Student: The target is a chemoreceptor zinc-binding domain-containing protein: MKPATEEVLRLRRLWNAHIHSPSPVGGGDPREQEVALYASWIGSVVEVALRGGYLDRNLATMVETRRNEGNERVFRAAGELGEPVRSYVARLIAIEDLLAQLPVK

The starting antibody Fv, with heavy (HC) and light (LC) chains each numbered sequentially, is: VH: EVQLVQSGAEVKKPGSSVKVSCKASGYTFTTQFIHWVRQAPGQGLEWIGEIAMFIGYTKYNQKFKDRATLTVDKSTSTAYMELSSLRSEDTAVYYCARFPSIVTGYGLGVWGQGTLVTVSS VL: DIQMTQSPSSVSASVGDRVTITCKASQSIDDYLAWYQQKPGKSPKLLIYKADDLKSGVPSRFSDSGSGTDFTLTISSLQPEDFATYFCQQSYDDPYTFGGGTKVEIK

A model of the two together, with the target as the first chain:
Amino acid sequence: MKPATEEVLRLRRLWNAHIHSPSPVGGGDPREQEVALYASWIGSVVEVALRGGYLDRNLATMVETRRNEGNERVFRAAGELGEPVRSYVARLIAIEDLLAQLPVK
Amino acid sequence: EVQLVQSGAEVKKPGSSVKVSCKASGYTFTTQFIHWVRQAPGQGLEWIGEIAMFIGYTKYNQKFKDRATLTVDKSTSTAYMELSSLRSEDTAVYYCARFPSIVTGYGLGVWGQGTLVTVSS
Amino acid sequence: DIQMTQSPSSVSASVGDRVTITCKASQSIDDYLAWYQQKPGKSPKLLIYKADDLKSGVPSRFSDSGSGTDFTLTISSLQPEDFATYFCQQSYDDPYTFGGGTKVEIK
Repeated sequence: MKPATEEVLRLRRLWNAHIHSPSPVGGGDPREQEVALYASWIGSVVEVALRGGYLDRNLATMVETRRNEGNERVFRAAGELGEPVRSYVARLIAIEDLLAQLPVK
Repeated sequence: EVQLVQSGAEVKKPGSSVKVSCKASGYTFTTQFIHWVRQAPGQGLEWIGEIAMFIGYTKYNQKFKDRATLTVDKSTSTAYMELSSLRSEDTAVYYCARFPSIVTGYGLGVWGQGTLVTVSS
Repeated sequence: DIQMTQSPSSVSASVGDRVTITCKASQSIDDYLAWYQQKPGKSPKLLIYKADDLKSGVPSRFSDSGSGTDFTLTISSLQPEDFATYFCQQSYDDPYTFGGGTKVEIK
């Protein structure tokens, strides 16, 4: 592992725990698809960020844009689907929050 | 089960371009990157670049950065590699692959069947 | 670029032999190494990732060791289906370079 800030090390731990947990979504339900698309977006950003240990300016802009848009659709889907989807989404939100705290270069 | 199916073999003249497709069938939401690798006849493997399927983020081997373009069509789950200004030394089998990552590498290592590109004058 | 030097370039062996292949990185790559098997006319197949994690369905006779710069793939008892070319690849830093390959041939 490359030298890393505390935020990067915590992000790696959270992401590693997430990918080793079963996904509660994968059916054809549009609400499950909404959650799955969010998970895929988070995963793509995390994988790029962890390779460098920072957000480059393009990726930082993507994260900022997503956070300005908010997660209302995902929250609604998780609320309607209940557990374990609600807890799954909560973990993804924690990961997104941590992404926003990463160094920008 | 994830499969990567590539477009068919191509014969090209020097100076032209080629665009190879890589369609994911059985694709899951957890597939994050498509990598492109080539292998000249009787030679080793050479990494060209990668693309993040859901955000379009690309990285290129600097050797190819001025000639290679990686794109994705999310609606068809298809990745593309275009190589321009072809030379005879670009003759190779071109592979797309989904590589394991240190963090997400618990998924399947999956390779396309390869696409032979022959550049001849 | 990180160079991956693989040796030997070829080895002749008999069924049941122990085969050892080495891969040396030009700088530390921690444990960010994968091993692939490739048979003639076929795509490479992932055997081991993170230097030590067998991919599901890979026989236990395949193992690896090492970290930093020096890595080893071992086939403990060679089987007829193991005659192939083997490649290492680092995923520490781009470009994600491969070793030159080791062809394992029947003696």

All structures and binding effects here are computed, not measured.

Will tyrosine in place of HC Ser101 let the binder engage the target more strongly?

Tutor: No, less strongly, by prediction. The serine hydrogen-bonds to target Glu47, and a bulky ring may not fit there, though the mutant cannot be placed reliably.

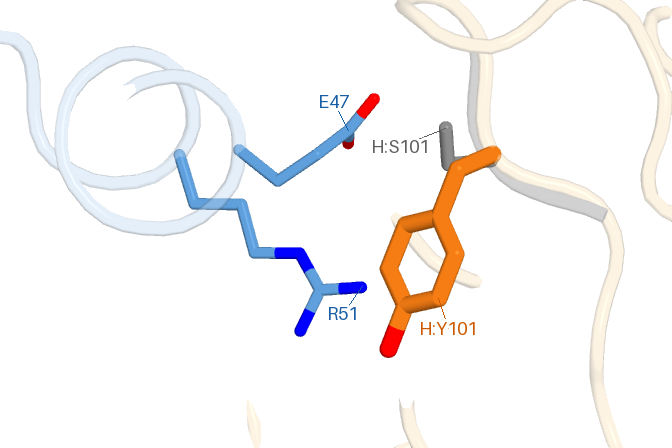
Tyrosine (orange) in place of HC Ser101 (gray), overlaid on the parent's pose, with target Glu47 and Arg51 (blue). Only one of the repeated predictions is pictured each time, with dashes for its possible hydrogen bonds; only those that persist from model to model count as bonds in the text.

Student: How do aspartate in place of HC Glu50 and valine in place of HC Ile102 affect the favourability of binding?

Tutor: It is predicted to rise, making this the parent sequence. The shorter acid keeps the salt bridge to target Arg51, and valine packs against that arginine, whereas isoleucine only grazed target Arg12. LC Asp94 also pairs with Arg51. Either swap could be responsible.

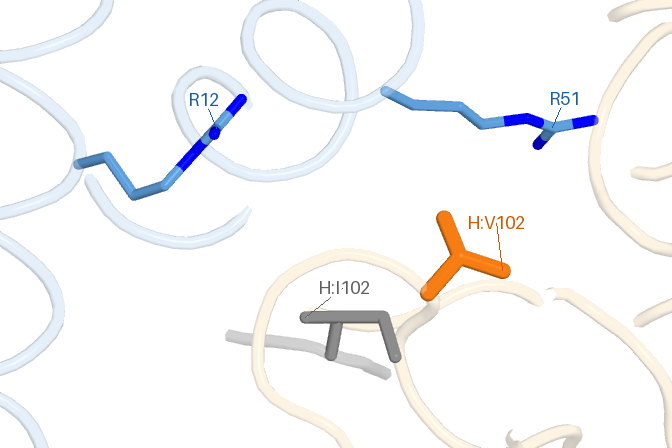
Valine in place of HC Ile102, with target Arg12 and Arg51.

Student: Is glutamate in place of HC Asp50, with isoleucine in place of HC Val103, an improvement?

Tutor: No, predicted binding is on par, so the parent stays. Isoleucine trades valine's contact with target Leu50 for Arg12, Trp15, Asn16 and Ile19. Glutamate still bridges to target Arg51, but LC Asp94 lets go.

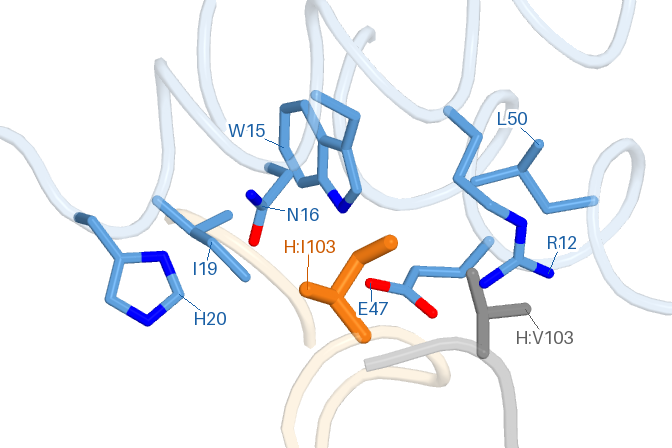
Isoleucine in place of HC Val103, with target Arg12, Trp15, Asn16, Ile19 and Leu50.

Student: Do aspartates in place of HC Ser101 and LC Tyr32 make a gain-of-binding mutant?

Tutor: No, it loses much of its predicted binding and has no dependable pose. An acid beside target Glu47 probably repels it, although removing the tyrosine, which brushes target Met1, may contribute.

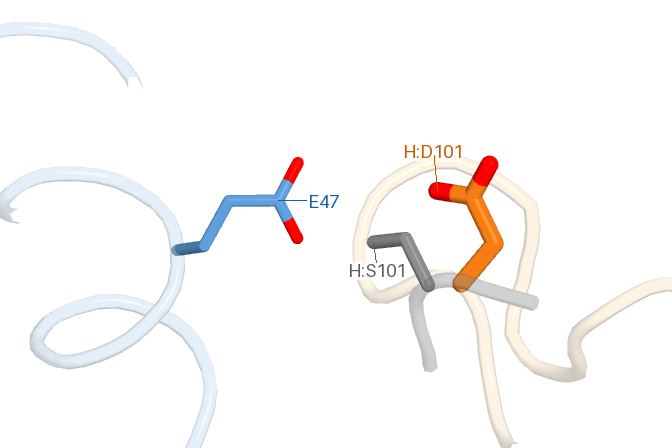
Aspartate in place of HC Ser101, with target Glu47.

Student: Does serine in place of HC Phe54 make a better or worse binder?

Tutor: A far worse one, as modelled. The ring lies against target Leu37, Ser40 and Trp41. The mutant's placement is uncertain, but a small polar serine presumably cannot cover that largely hydrophobic patch.

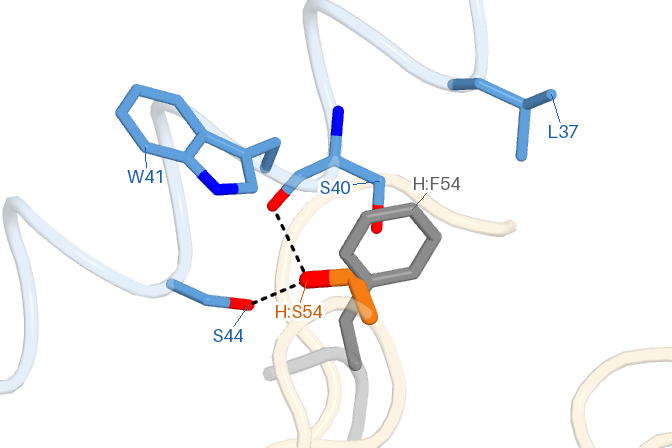
Serine in place of HC Phe54, with target Leu37, Ser40 and Trp41.

Student: Should I expect isoleucine in place of HC Val103, alone, to change binding?

Tutor: Yes, expect a change for the better; this becomes the parent sequence. The larger side chain again leaves target Leu50 for Arg12, Trp15, Asn16 and Ile19. HC Val102 takes over Leu50, and its backbone hydrogen-bonds to target Glu47. Since isoleucine only broke even alongside HC Glu50, the shorter aspartate appears preferable there.

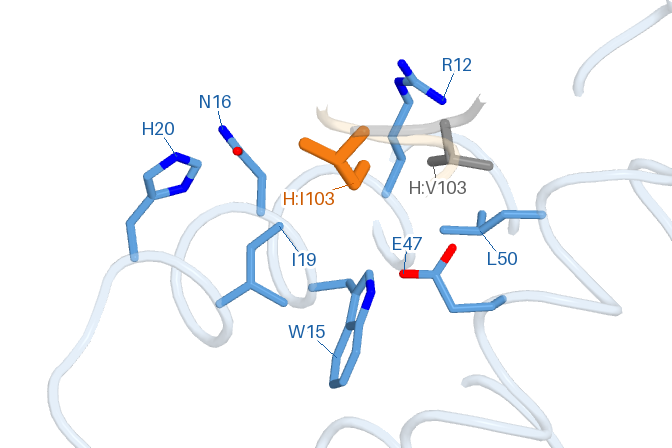
Isoleucine in place of HC Val103, with target Trp15, Ile19, Glu47 and Leu50.

Student: Will glycine in place of HC Ile103 strengthen engagement?

Tutor: No, predicted engagement is far weaker, with no trustworthy pose. Glycine has no side chain to set against target Trp15 and Ile19, and may also loosen the loop.

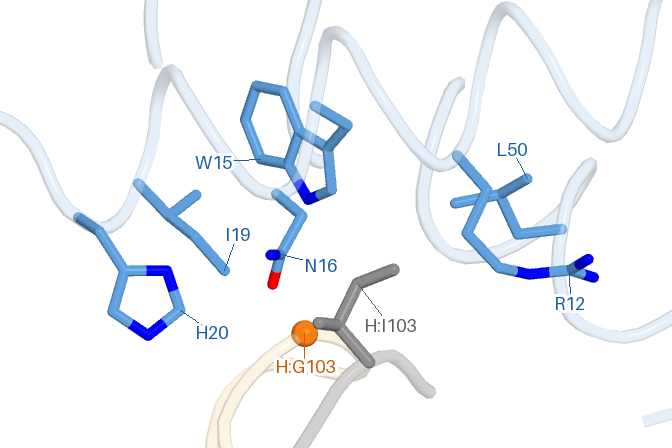
Glycine in place of HC Ile103, with target Arg12, Trp15, Asn16 and Ile19.

Student: What happens to binding favourability with serine in place of HC Thr31 and tryptophan in place of LC Tyr32?

Tutor: It drops sharply in the prediction. Threonine packs against target Gly43, while serine only skims Gly43, Ser44 and Glu47. Tryptophan loses tyrosine's faint touch on target Lys2. The missing methyl, the larger ring or both could be to blame.

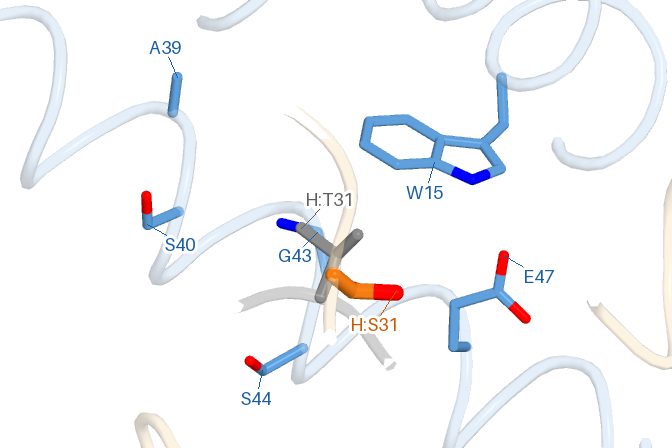
Serine in place of HC Thr31, with target Gly43, Ser44 and Glu47.

Student: Does asparagine in place of HC Phe54, with lysine in place of LC Ser28, improve on the parent?

Tutor: No, it is a large predicted step backward, leaving the pose unresolved. LC Ser28 has no stable target contact, so losing the ring against target Leu37 and Trp41 is the likelier cause.

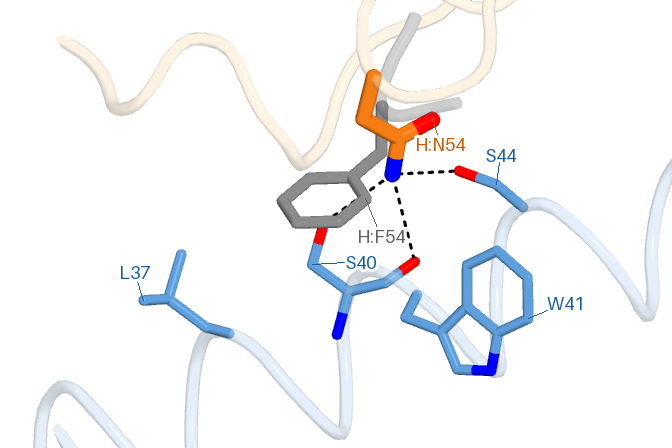
Asparagine in place of HC Phe54, with target Leu37, Ser40 and Trp41.

Student: Should glutamate in place of HC Thr31 count as a gain of binding?

Tutor: No, the computed loss is large. Contact with target Gly43 disappears, and although contacts form elsewhere, HC Phe33 leaves target Arg51 and HC Val102 leaves target Glu47 and Leu50. A long, charged side chain probably suits this close approach to the helix poorly.

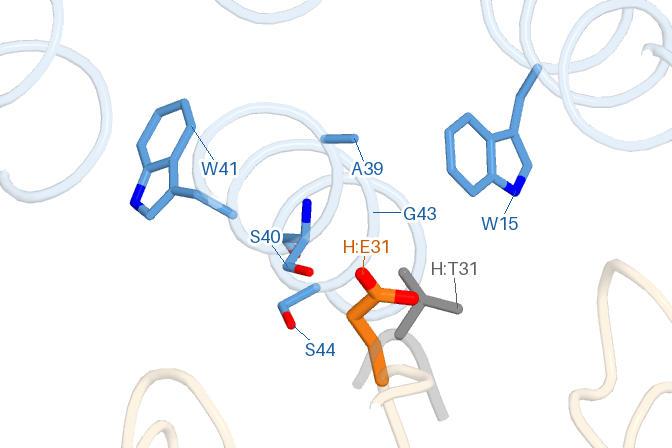
Glutamate in place of HC Thr31, with target Ser40, Gly43 and Ser44.

Student: Is the binder better or worse with histidine in place of HC Phe54 and tryptophan in place of HC Ile55?

Tutor: Far worse, by prediction, and it cannot be positioned with confidence. Histidine offers target Leu37 and Trp41 a more polar ring, while tryptophan may crowd isoleucine's spot on target Ser44 and Val45. Their effects cannot be separated.

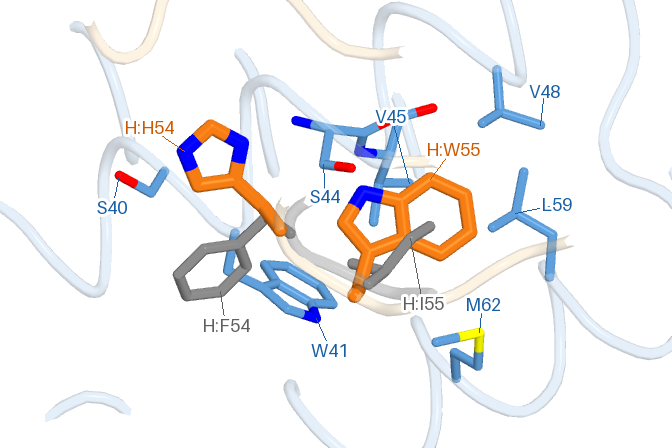
Histidine in place of HC Phe54 and tryptophan in place of HC Ile55, overlaid on the parent's pose, with target Trp41, Ser44 and Val45.

Student: Will phenylalanine in place of HC Tyr57 leave binding intact?

Tutor: No, modelled binding changes for the worse. The ring still rests on target Val48 and Asp56, but the hydroxyl's hydrogen bond to Asp56 is gone, and HC Ile103 loses target Trp15. New LC contacts with target Arg51 apparently do not compensate.

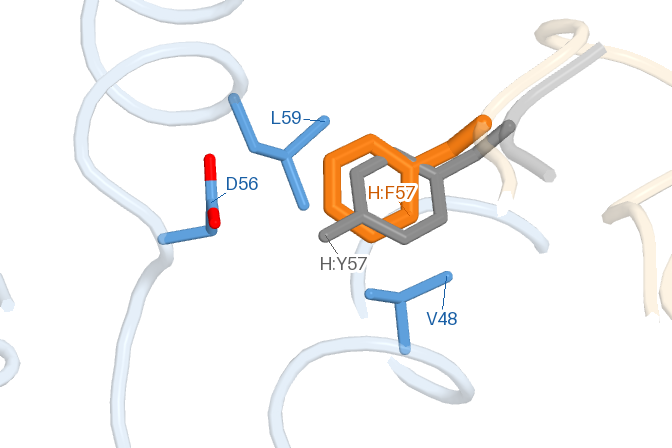
Phenylalanine in place of HC Tyr57, with target Val48, Asp56 and Leu59.

Student: Will lysine in place of HC Tyr57, plus valine in place of LC Tyr92, give stronger engagement?

Tutor: No, it is predicted to be weaker. Lysine keeps target Val48 and forms a salt bridge with target Asp56. However, valine loses the packing and backbone hydrogen bond to target Lys2, and LC Asp30 loses its bond to target Met1. Either swap may carry the cost.

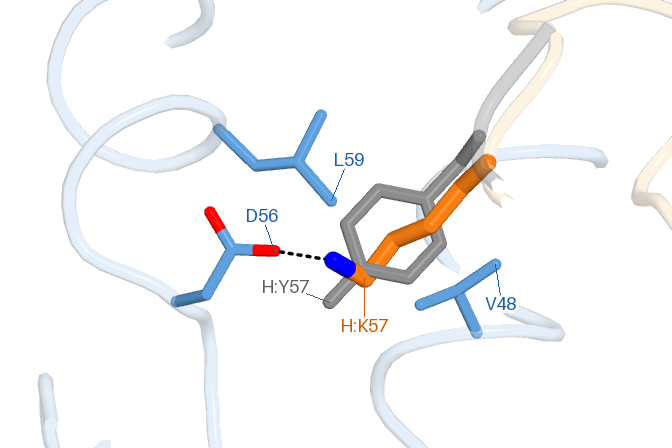
Lysine in place of HC Tyr57, with target Val48, Asp56 and Leu59.

Student: How does aspartate in place of HC Gly109 affect the favourability of binding?

Tutor: Computed favourability rises greatly, and this becomes the parent sequence. Neither residue holds a target contact, so direct contacts do not explain it. LC Tyr32 gains a hydrogen bond to the backbone of target Lys2; perhaps replacing a flexible glycine steadies the HC loop and its neighbours.

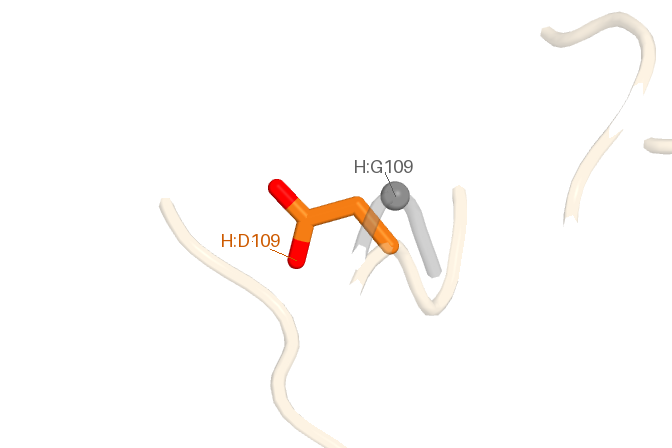
Aspartate in place of HC Gly109, with no target residue near enough to show.

Student: Is proline in place of HC Asp50, with isoleucine in place of HC Phe54, an improvement?

Tutor: No, it is a major predicted setback. Proline gives up the salt bridge and scarcely reaches target Arg51. Isoleucine meets target Ser44 instead of Leu37, Ser40 and Trp41. Both losses plausibly matter.

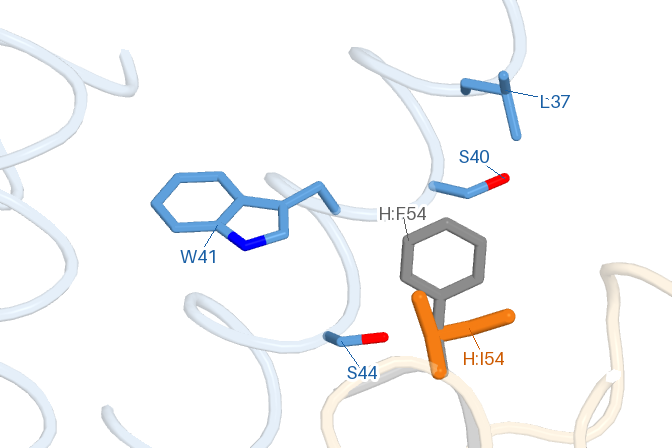
Isoleucine in place of HC Phe54, with target Leu37, Ser40, Trp41 and Ser44.

Student: Does the binder gain binding with proline in place of HC Ser101 and leucine in place of LC Tyr96?

Tutor: No, predicted binding falls steeply, and no reliable pose emerges. Proline cannot donate serine's hydrogen bond to target Glu47 and may distort the loop. Losing the tyrosine, which lightly touches target Arg51, could add to that.

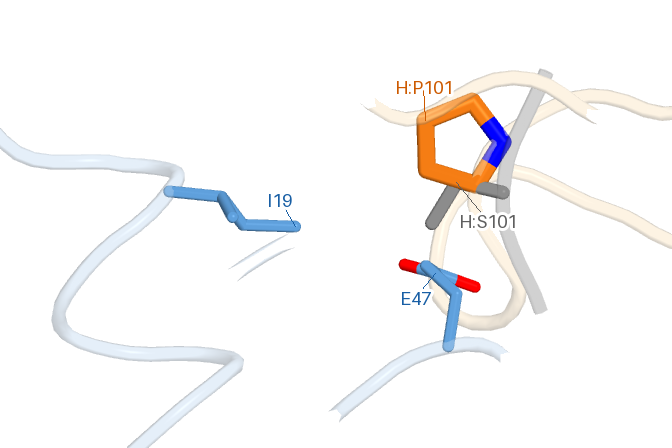
Proline in place of HC Ser101, with target Ile19 and Glu47.

Student: Which sequence comes out best overall?

Tutor: The one carrying HC Asp50, Val102, Ile103 and Asp109, with LC unchanged. Its interface is confidently modelled, and its predicted binding is far better than the start's: VH: EVQLVQSGAEVKKPGSSVKVSCKASGYTFTTQFIHWVRQAPGQGLEWIGDIAMFIGYTKYNQKFKDRATLTVDKSTSTAYMELSSLRSEDTAVYYCARFPSVITGYGLDVWGQGTLVTVSS VL: DIQMTQSPSSVSASVGDRVTITCKASQSIDDYLAWYQQKPGKSPKLLIYKADDLKSGVPSRFSDSGSGTDFTLTISSLQPEDFATYFCQQSYDDPYTFGGGTKVEIK

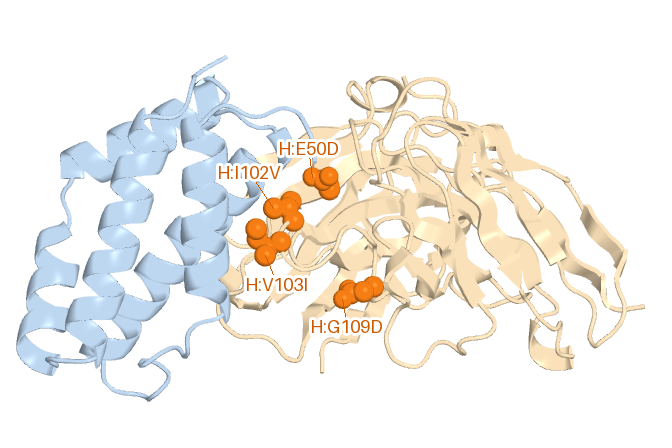
The final complex, with the target pale blue, the binder pale orange and side chains that differ from the start as orange spheres.

Student: What does this target want from a binder?

Tutor: The predictions favour hydrophobic packing on its helices: HC Phe54 against target Leu37 and Trp41, and HC Ile103 against target Trp15 and Ile19. HC Phe33, Ile55 and Val102 extend that packing, with compact HC Thr31 against target Gly43.

They also favour matched polar partners: a short acid at HC 50 for target Arg51, a small hydroxyl at HC 101 for target Glu47, and tyrosine at HC 57 for target Asp56. LC Asp30, Tyr32 and Tyr92 hold target Met1 and Lys2, and aspartate is preferred to glycine at HC 109, outside the contact surface.

They disfavour serine at HC 54, glycine at HC 103, glutamate at HC 31, a bulky ring at HC 101 and removing the HC Tyr57 hydroxyl. Other replacements for HC Phe54, and acid or proline at HC 101, also look risky, though that evidence comes only from paired swaps.